# Side-chain preferences of a nanobody against a Rhodospirillales nucleotidyl transferase domain

The surface that this nanobody covers combines a cluster of aspartates, the face of a helix bearing acidic residues and a tryptophan, and a patch of aromatic and aliphatic side chains. It belongs to a polymerase nucleotidyl transferase domain-containing protein from Rhodospirillales. All structures and effects on binding described here are computed estimates, and none has been measured.

Target sequence: MNHGLTPSHITIIADVLAPFALQIERVGLFGSRATGTQKPGSDIDLVLYGPLTEAMVDRLWTRFTESLLPVSVDVVAYALIQWPALQRHIDSTMLPLLSQQDLIRLGQKAA

Starting nanobody sequence: QVQLVESGGGLVQAGGSLRLSCAASGSLADMHSVGWYRQAPGKQREVVATSYYNGITRYADSVKGRFTISRDNDKNTVDLQMNNLKPEDTADYYCRAKRLLEDGGSFSYWGQGTQVTVSS

Numbering runs sequentially along each chain and follows no antibody scheme. The target's aspartate cluster comprises D43, D45 and D74, its helical face runs from E54 through W61 to E66, and its largely hydrophobic patch includes F30, V76, W83, L86 and H89. Each candidate carries one or more substitutions in the binder and is compared with the running best, initially the starting nanobody.

## The CDR3 loop

The first candidate carries G104V+G105A. Both CDR3 glycines lie loosely against the target's G31, S32, T35 and H89. The binder bearing this pair is predicted to perform like the running best, and the pair is not kept. A105 packs against target S32, while V104 only grazes H89. The added nonpolar bulk seems to bury too little surface to matter, although opposing effects of the two substitutions cannot be excluded.

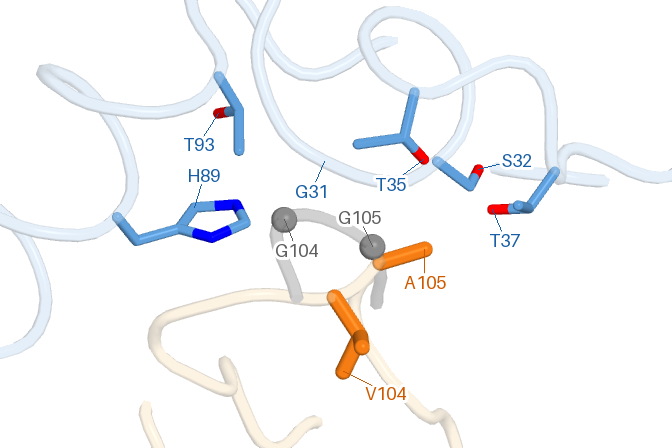
G104V+G105A near target G31, S32, T35 and H89, with old side chains in gray, new ones in orange and target residues in blue. In every panel, a dashed line is a polar contact in that particular model; some don't hold up in repeat predictions, and the text doesn't count them.

S106N changes the next CDR3 residue, a serine in marginal contact with target G31, S32 and D45. There is reason to expect that it makes binding neither stronger nor weaker, so the serine stays. The asparagine forms a hydrogen bond with D45, and binder Y53 gains one to the backbone of target Q82. Such bonds may do little more than replace those that the same groups make with water.

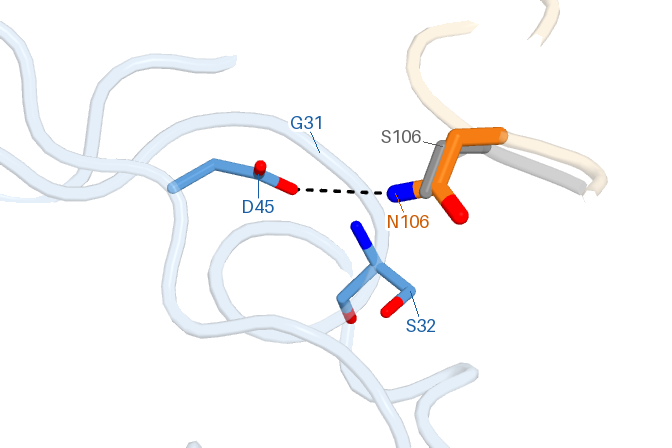
S106N beside target G31, S32 and D45.

L100I alters a CDR3 leucine that packs against target F30 and H89. Per the model, binding moves upward, and this candidate becomes the running best. The isoleucine retains H89 and exchanges F30 for L86, while binder Y53 gains packing against target Q82 and a hydrogen bond to its backbone. Since the two side chains are isomers, the gain probably comes from shape, with isoleucine sitting better against the L86 side of the patch.

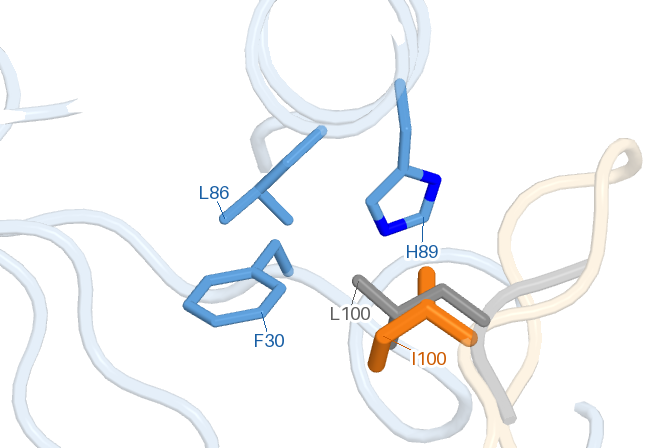
L100I among target F30, L86 and H89.

## The aspartate cluster

I56R+K98R pairs a CDR2 change with a CDR3 change. Binder I56 packs against target E54, and binder K98 forms salt bridges with D43, D45 and D74. In this binder, the pair is predicted to reduce binding sharply, and it is discarded. R56 adds salt bridges to target E54 and D58, and R98 keeps the lysine's partners while also packing against D43. These favorable-looking contacts do not explain the loss, and neither substitution can be blamed individually.

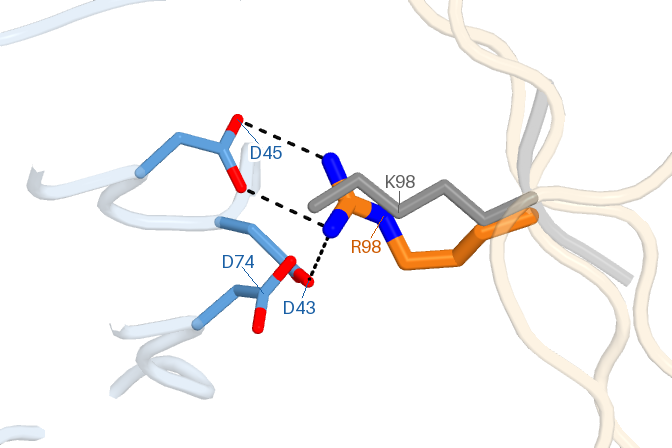
K98R, from I56R+K98R, with target D43, D45 and D74.

K98H places an imidazole where the lysine meets the target's aspartates. Adding it to the binder should make binding weaker, by the model's estimate, and K98 remains. The histidine packs against D43 and hydrogen-bonds to D45, but the salt bridges disappear. New packing of binder Y37, I100 and S106 against target S72, F30 and G31, respectively, does not compensate. Histidine is shorter and mostly uncharged at neutral pH, so it probably leaves the clustered negative charge poorly balanced.

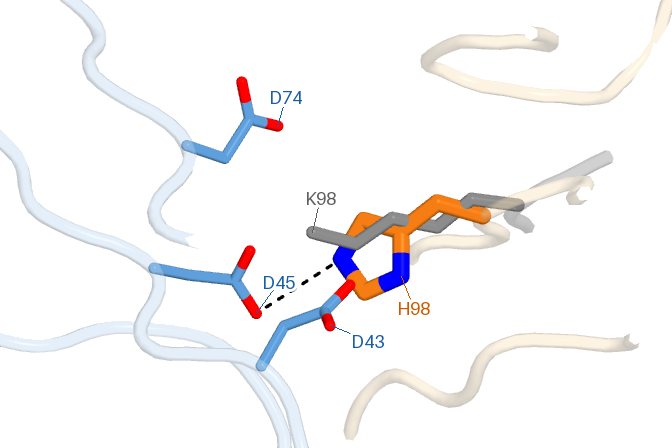
K98H with target D43, D45 and D74.

K98N exchanges the same salt-bridging lysine for a neutral amide. The binder bearing K98N is predicted to underperform the running best by a wide margin and is set aside. The model cannot place it reliably on the target, so no new contacts can be described. Asparagine can donate hydrogen bonds, but it lacks the reach and charge that appear to matter here.

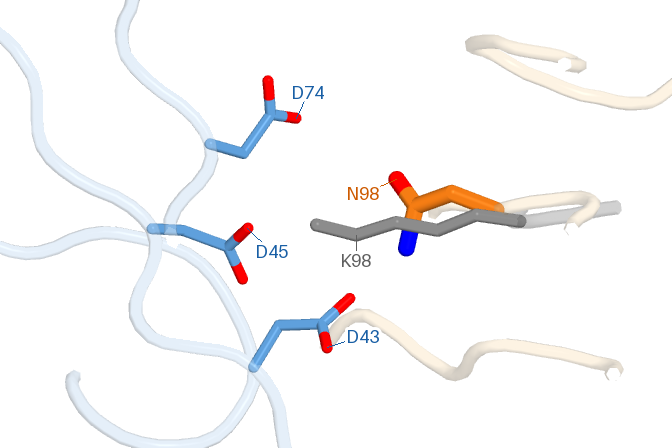
K98N and target D43, D45 and D74.

K98T substitutes a small, branched hydroxyl side chain for the lysine facing D43, D45 and D74. There is reason to expect that it makes binding much weaker, and it is not retained. The binding arrangement is again uncertain. As with asparagine, polarity alone seems unable to replace a positive charge held among the carboxylates.

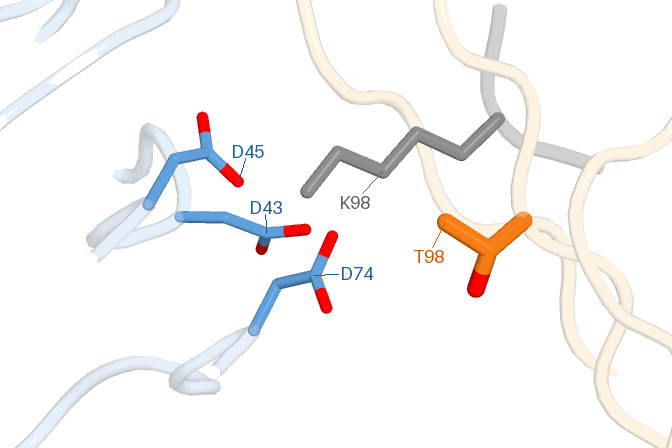
K98T and target D43, D45 and D74.

Y52K+K98N removes the lysine from position 98 and introduces one in CDR2, where Y52 hydrogen-bonds to target W61 and D74. Modelled binding falls far below that of the running best, which is unchanged. No dependable complex emerges. K98N alone already causes a large loss, so this candidate shows only that a lysine at 52 does not rescue it.

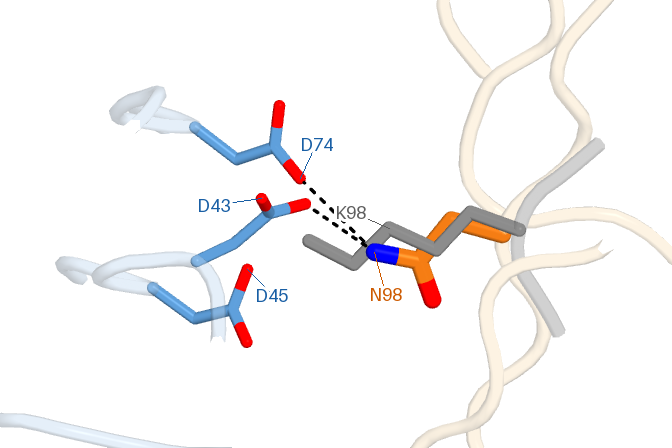
K98N, from Y52K+K98N, and target D43, D45 and D74.

## The helical face and the interface rim

D30P+R58Y alters CDR1 and CDR2 together. Binder D30 only brushes target W83, whereas binder R58 forms a salt bridge with target D58 and lies against W61. The pair greatly reduces predicted binding and is dropped. The position of the binder becomes uncertain. Tyrosine cannot supply the arginine's charge, and proline may distort CDR1, but their contributions cannot be separated.

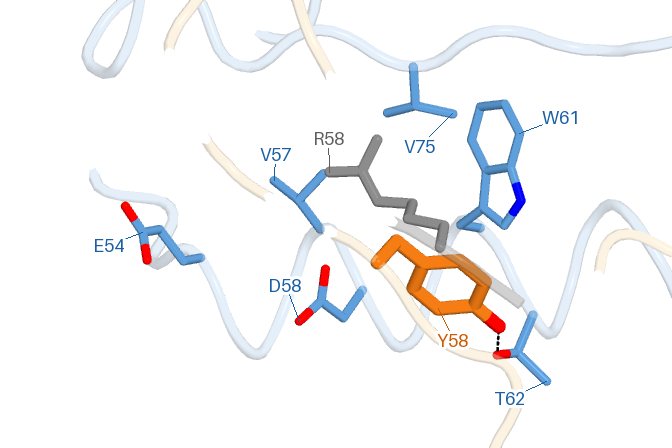
R58Y, from D30P+R58Y, and target residues including E54, D58 and W61.

Y52R replaces, on its own, the CDR2 tyrosine that hydrogen-bonds to target W61 and D74. Adding it is expected to make binding far weaker, and the tyrosine is kept. The model finds no convincing placement for this candidate. Although a cation near D74 might seem suitable, the site probably favors a rigid ring that presents its hydroxyl to W61. Neither flexible, basic residue tried here offers that geometry.

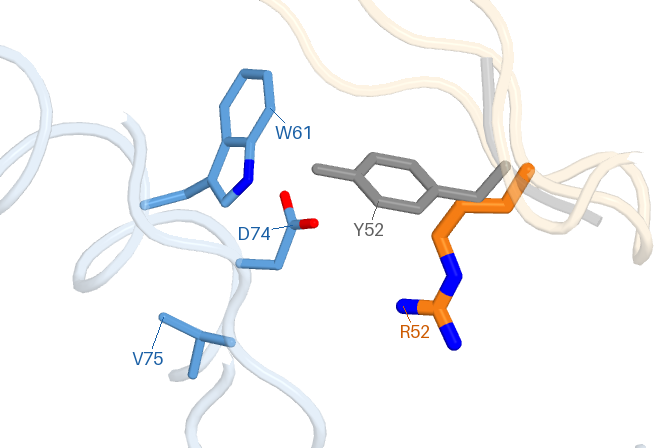
Y52R and target W61, D74 and V75.

D30E lengthens the CDR1 aspartate at the edge of target W83. The binder bearing D30E performs like the running best in the prediction and does not replace it. The glutamate makes the same faint contact, which suggests that the length of this acidic side chain matters little at the rim.

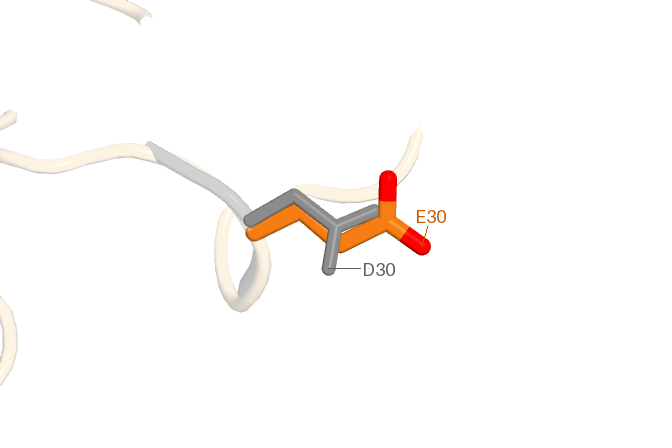
D30E, with no target residue close enough to be drawn.

Y59R changes a CDR2 tyrosine that scarcely reaches target W61. Binding is expected to be neither stronger nor weaker, and Y59 stays. The arginine is equally peripheral and forms no salt bridge. The exchange that is costly at position 52 is thus tolerated at 59, probably because this side chain has little to do with the target.

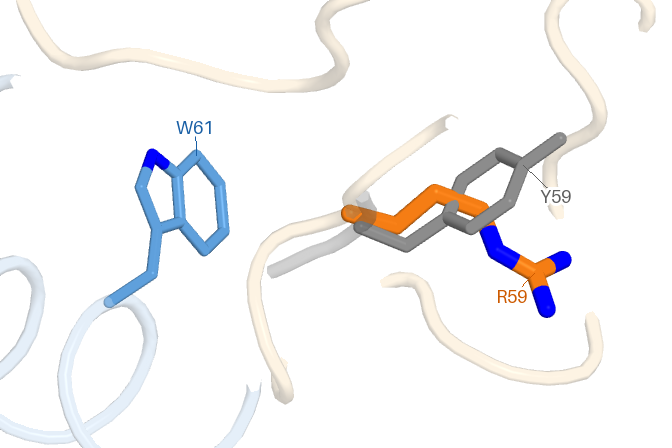
Y59R beside target W61.

## The patch around L86

H32N changes a CDR1 histidine that, in the running best, sits in light contact with target D74, V76, W83 and L86. Per the model, binding moves steeply downward, and the substitution is rejected. The resulting complex is too uncertain for its contacts to be interpreted. A smaller, polar amide plausibly leaves this mostly hydrophobic site underfilled, so even the histidine's loose contacts may matter.

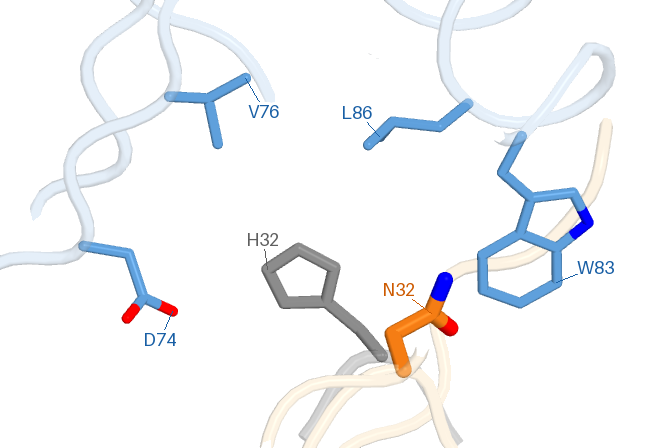
H32N, laid onto the earlier design's pose, with target D74, V76, W83 and L86.

H32Y puts a phenol ring in place of the same loosely fitting histidine. In this binder, it boosts predicted binding and is carried forward with I100. The tyrosine packs against target D74, V76, W83 and L86, all of which the histidine only skims. The order of tyrosine, then histidine, then asparagine suggests that the site rewards a large aromatic surface.

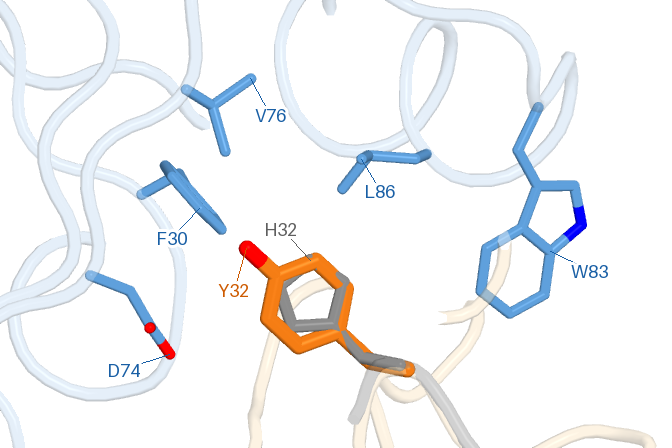
H32Y among target F30, D74, V76, W83 and L86.

R99E+I100Y changes adjacent CDR3 residues. Binder R99 has no persistent contact with the target, while I100 packs against L86 and H89. Adding the pair should make binding tighter, according to the model, and this candidate becomes the running best. Y100 keeps L86 and H89, extends to target F30, G31 and D45, and hydrogen-bonds to D45. Binder E102 and S106 gain packing against target A85 and G31, respectively. In exchange, target D74 loses its packing with binder Y32 and its hydrogen bond with Y52, and target H89 loses a hydrogen bond to the backbone of binder G104. The tyrosine plausibly helps by spanning the patch and reaching the aspartate cluster. E99 makes no lasting target contact, but it could influence loop shape or overall charge, so the gain belongs to the pair.

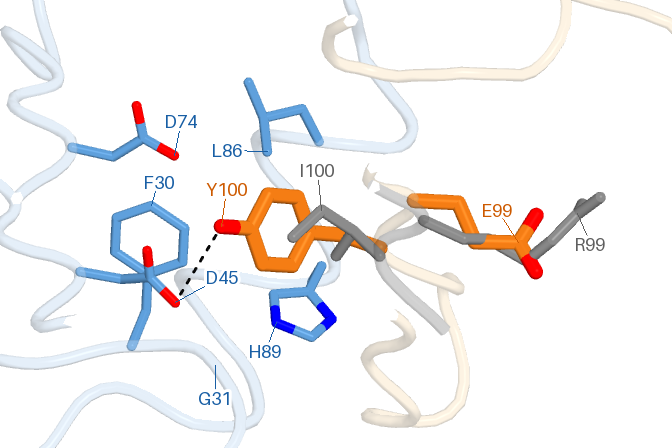
R99E+I100Y with target F30, G31, D45, D74, L86 and H89.

M31S+Y32H alters CDR1, where M31 lightly contacts target W83 and Y32 now packs against V76 and L86. The binder bearing these substitutions is predicted to underperform the running best, and neither is kept. S31 remains marginal, H32 returns to glancing contact with the patch, and binder S106 no longer packs against target G31. The loss agrees with the earlier preference for tyrosine at 32, although M31S may also contribute.

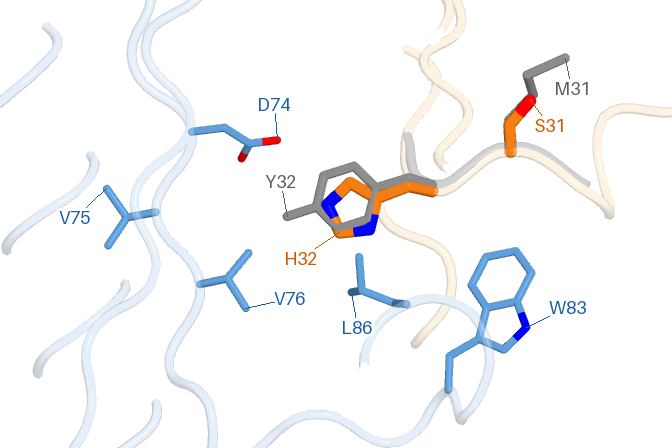
M31S+Y32H with target D74, V75, V76, W83 and L86.

## The interface as a whole

The best design overall carries H32Y+R99E+L100Y relative to the start, with position 100 having passed through isoleucine. It is predicted to bind far better than the starting nanobody, and its interface is modelled with confidence.

Final nanobody sequence: QVQLVESGGGLVQAGGSLRLSCAASGSLADMYSVGWYRQAPGKQREVVATSYYNGITRYADSVKGRFTISRDNDKNTVDLQMNNLKPEDTADYYCRAKEYLEDGGSFSYWGQGTQVTVSS

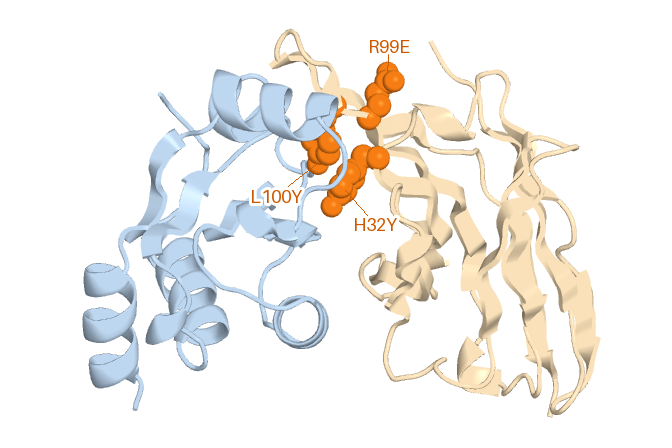
The final complex, with the target in pale blue, the binder in pale orange and the side chains that differ from the start as orange spheres.

At the target's aspartate cluster, the predictions favor lysine at binder position 98, bridging D43, D45 and D74, with binder R96 also pairing with D43. On the hydrophobic patch they favor well-fitting rings: Y32 against target V76 and L86, and Y100, tested only together with E99, reaching from L86 and H89 to D45. Binder Y53 covers target Q82, W83 and L86, and binder E102 pairs with target R88, though neither is varied here.

Along the helix, the favored design retains Y52 as a hydrogen-bonding partner of target W61, I56 against target E54, R58 pairing with target E54 and D58, and framework V47 against target W61 and T65. Binder D61 remains near the like-charged target E66, a possible repulsion that is untested.

The predictions disfavor shorter, neutral residues at 98, a smaller side chain at 32, arginine at 52, and the pairs I56R+K98R and D30P+R58Y. They are indifferent to D30E, Y59R, S106N and G104V+G105A. Despite the target's acidic surface, they give no support to simply adding positive charge, and instead favor a lysine placed among the aspartates with aromatic side chains filling the neighboring patch.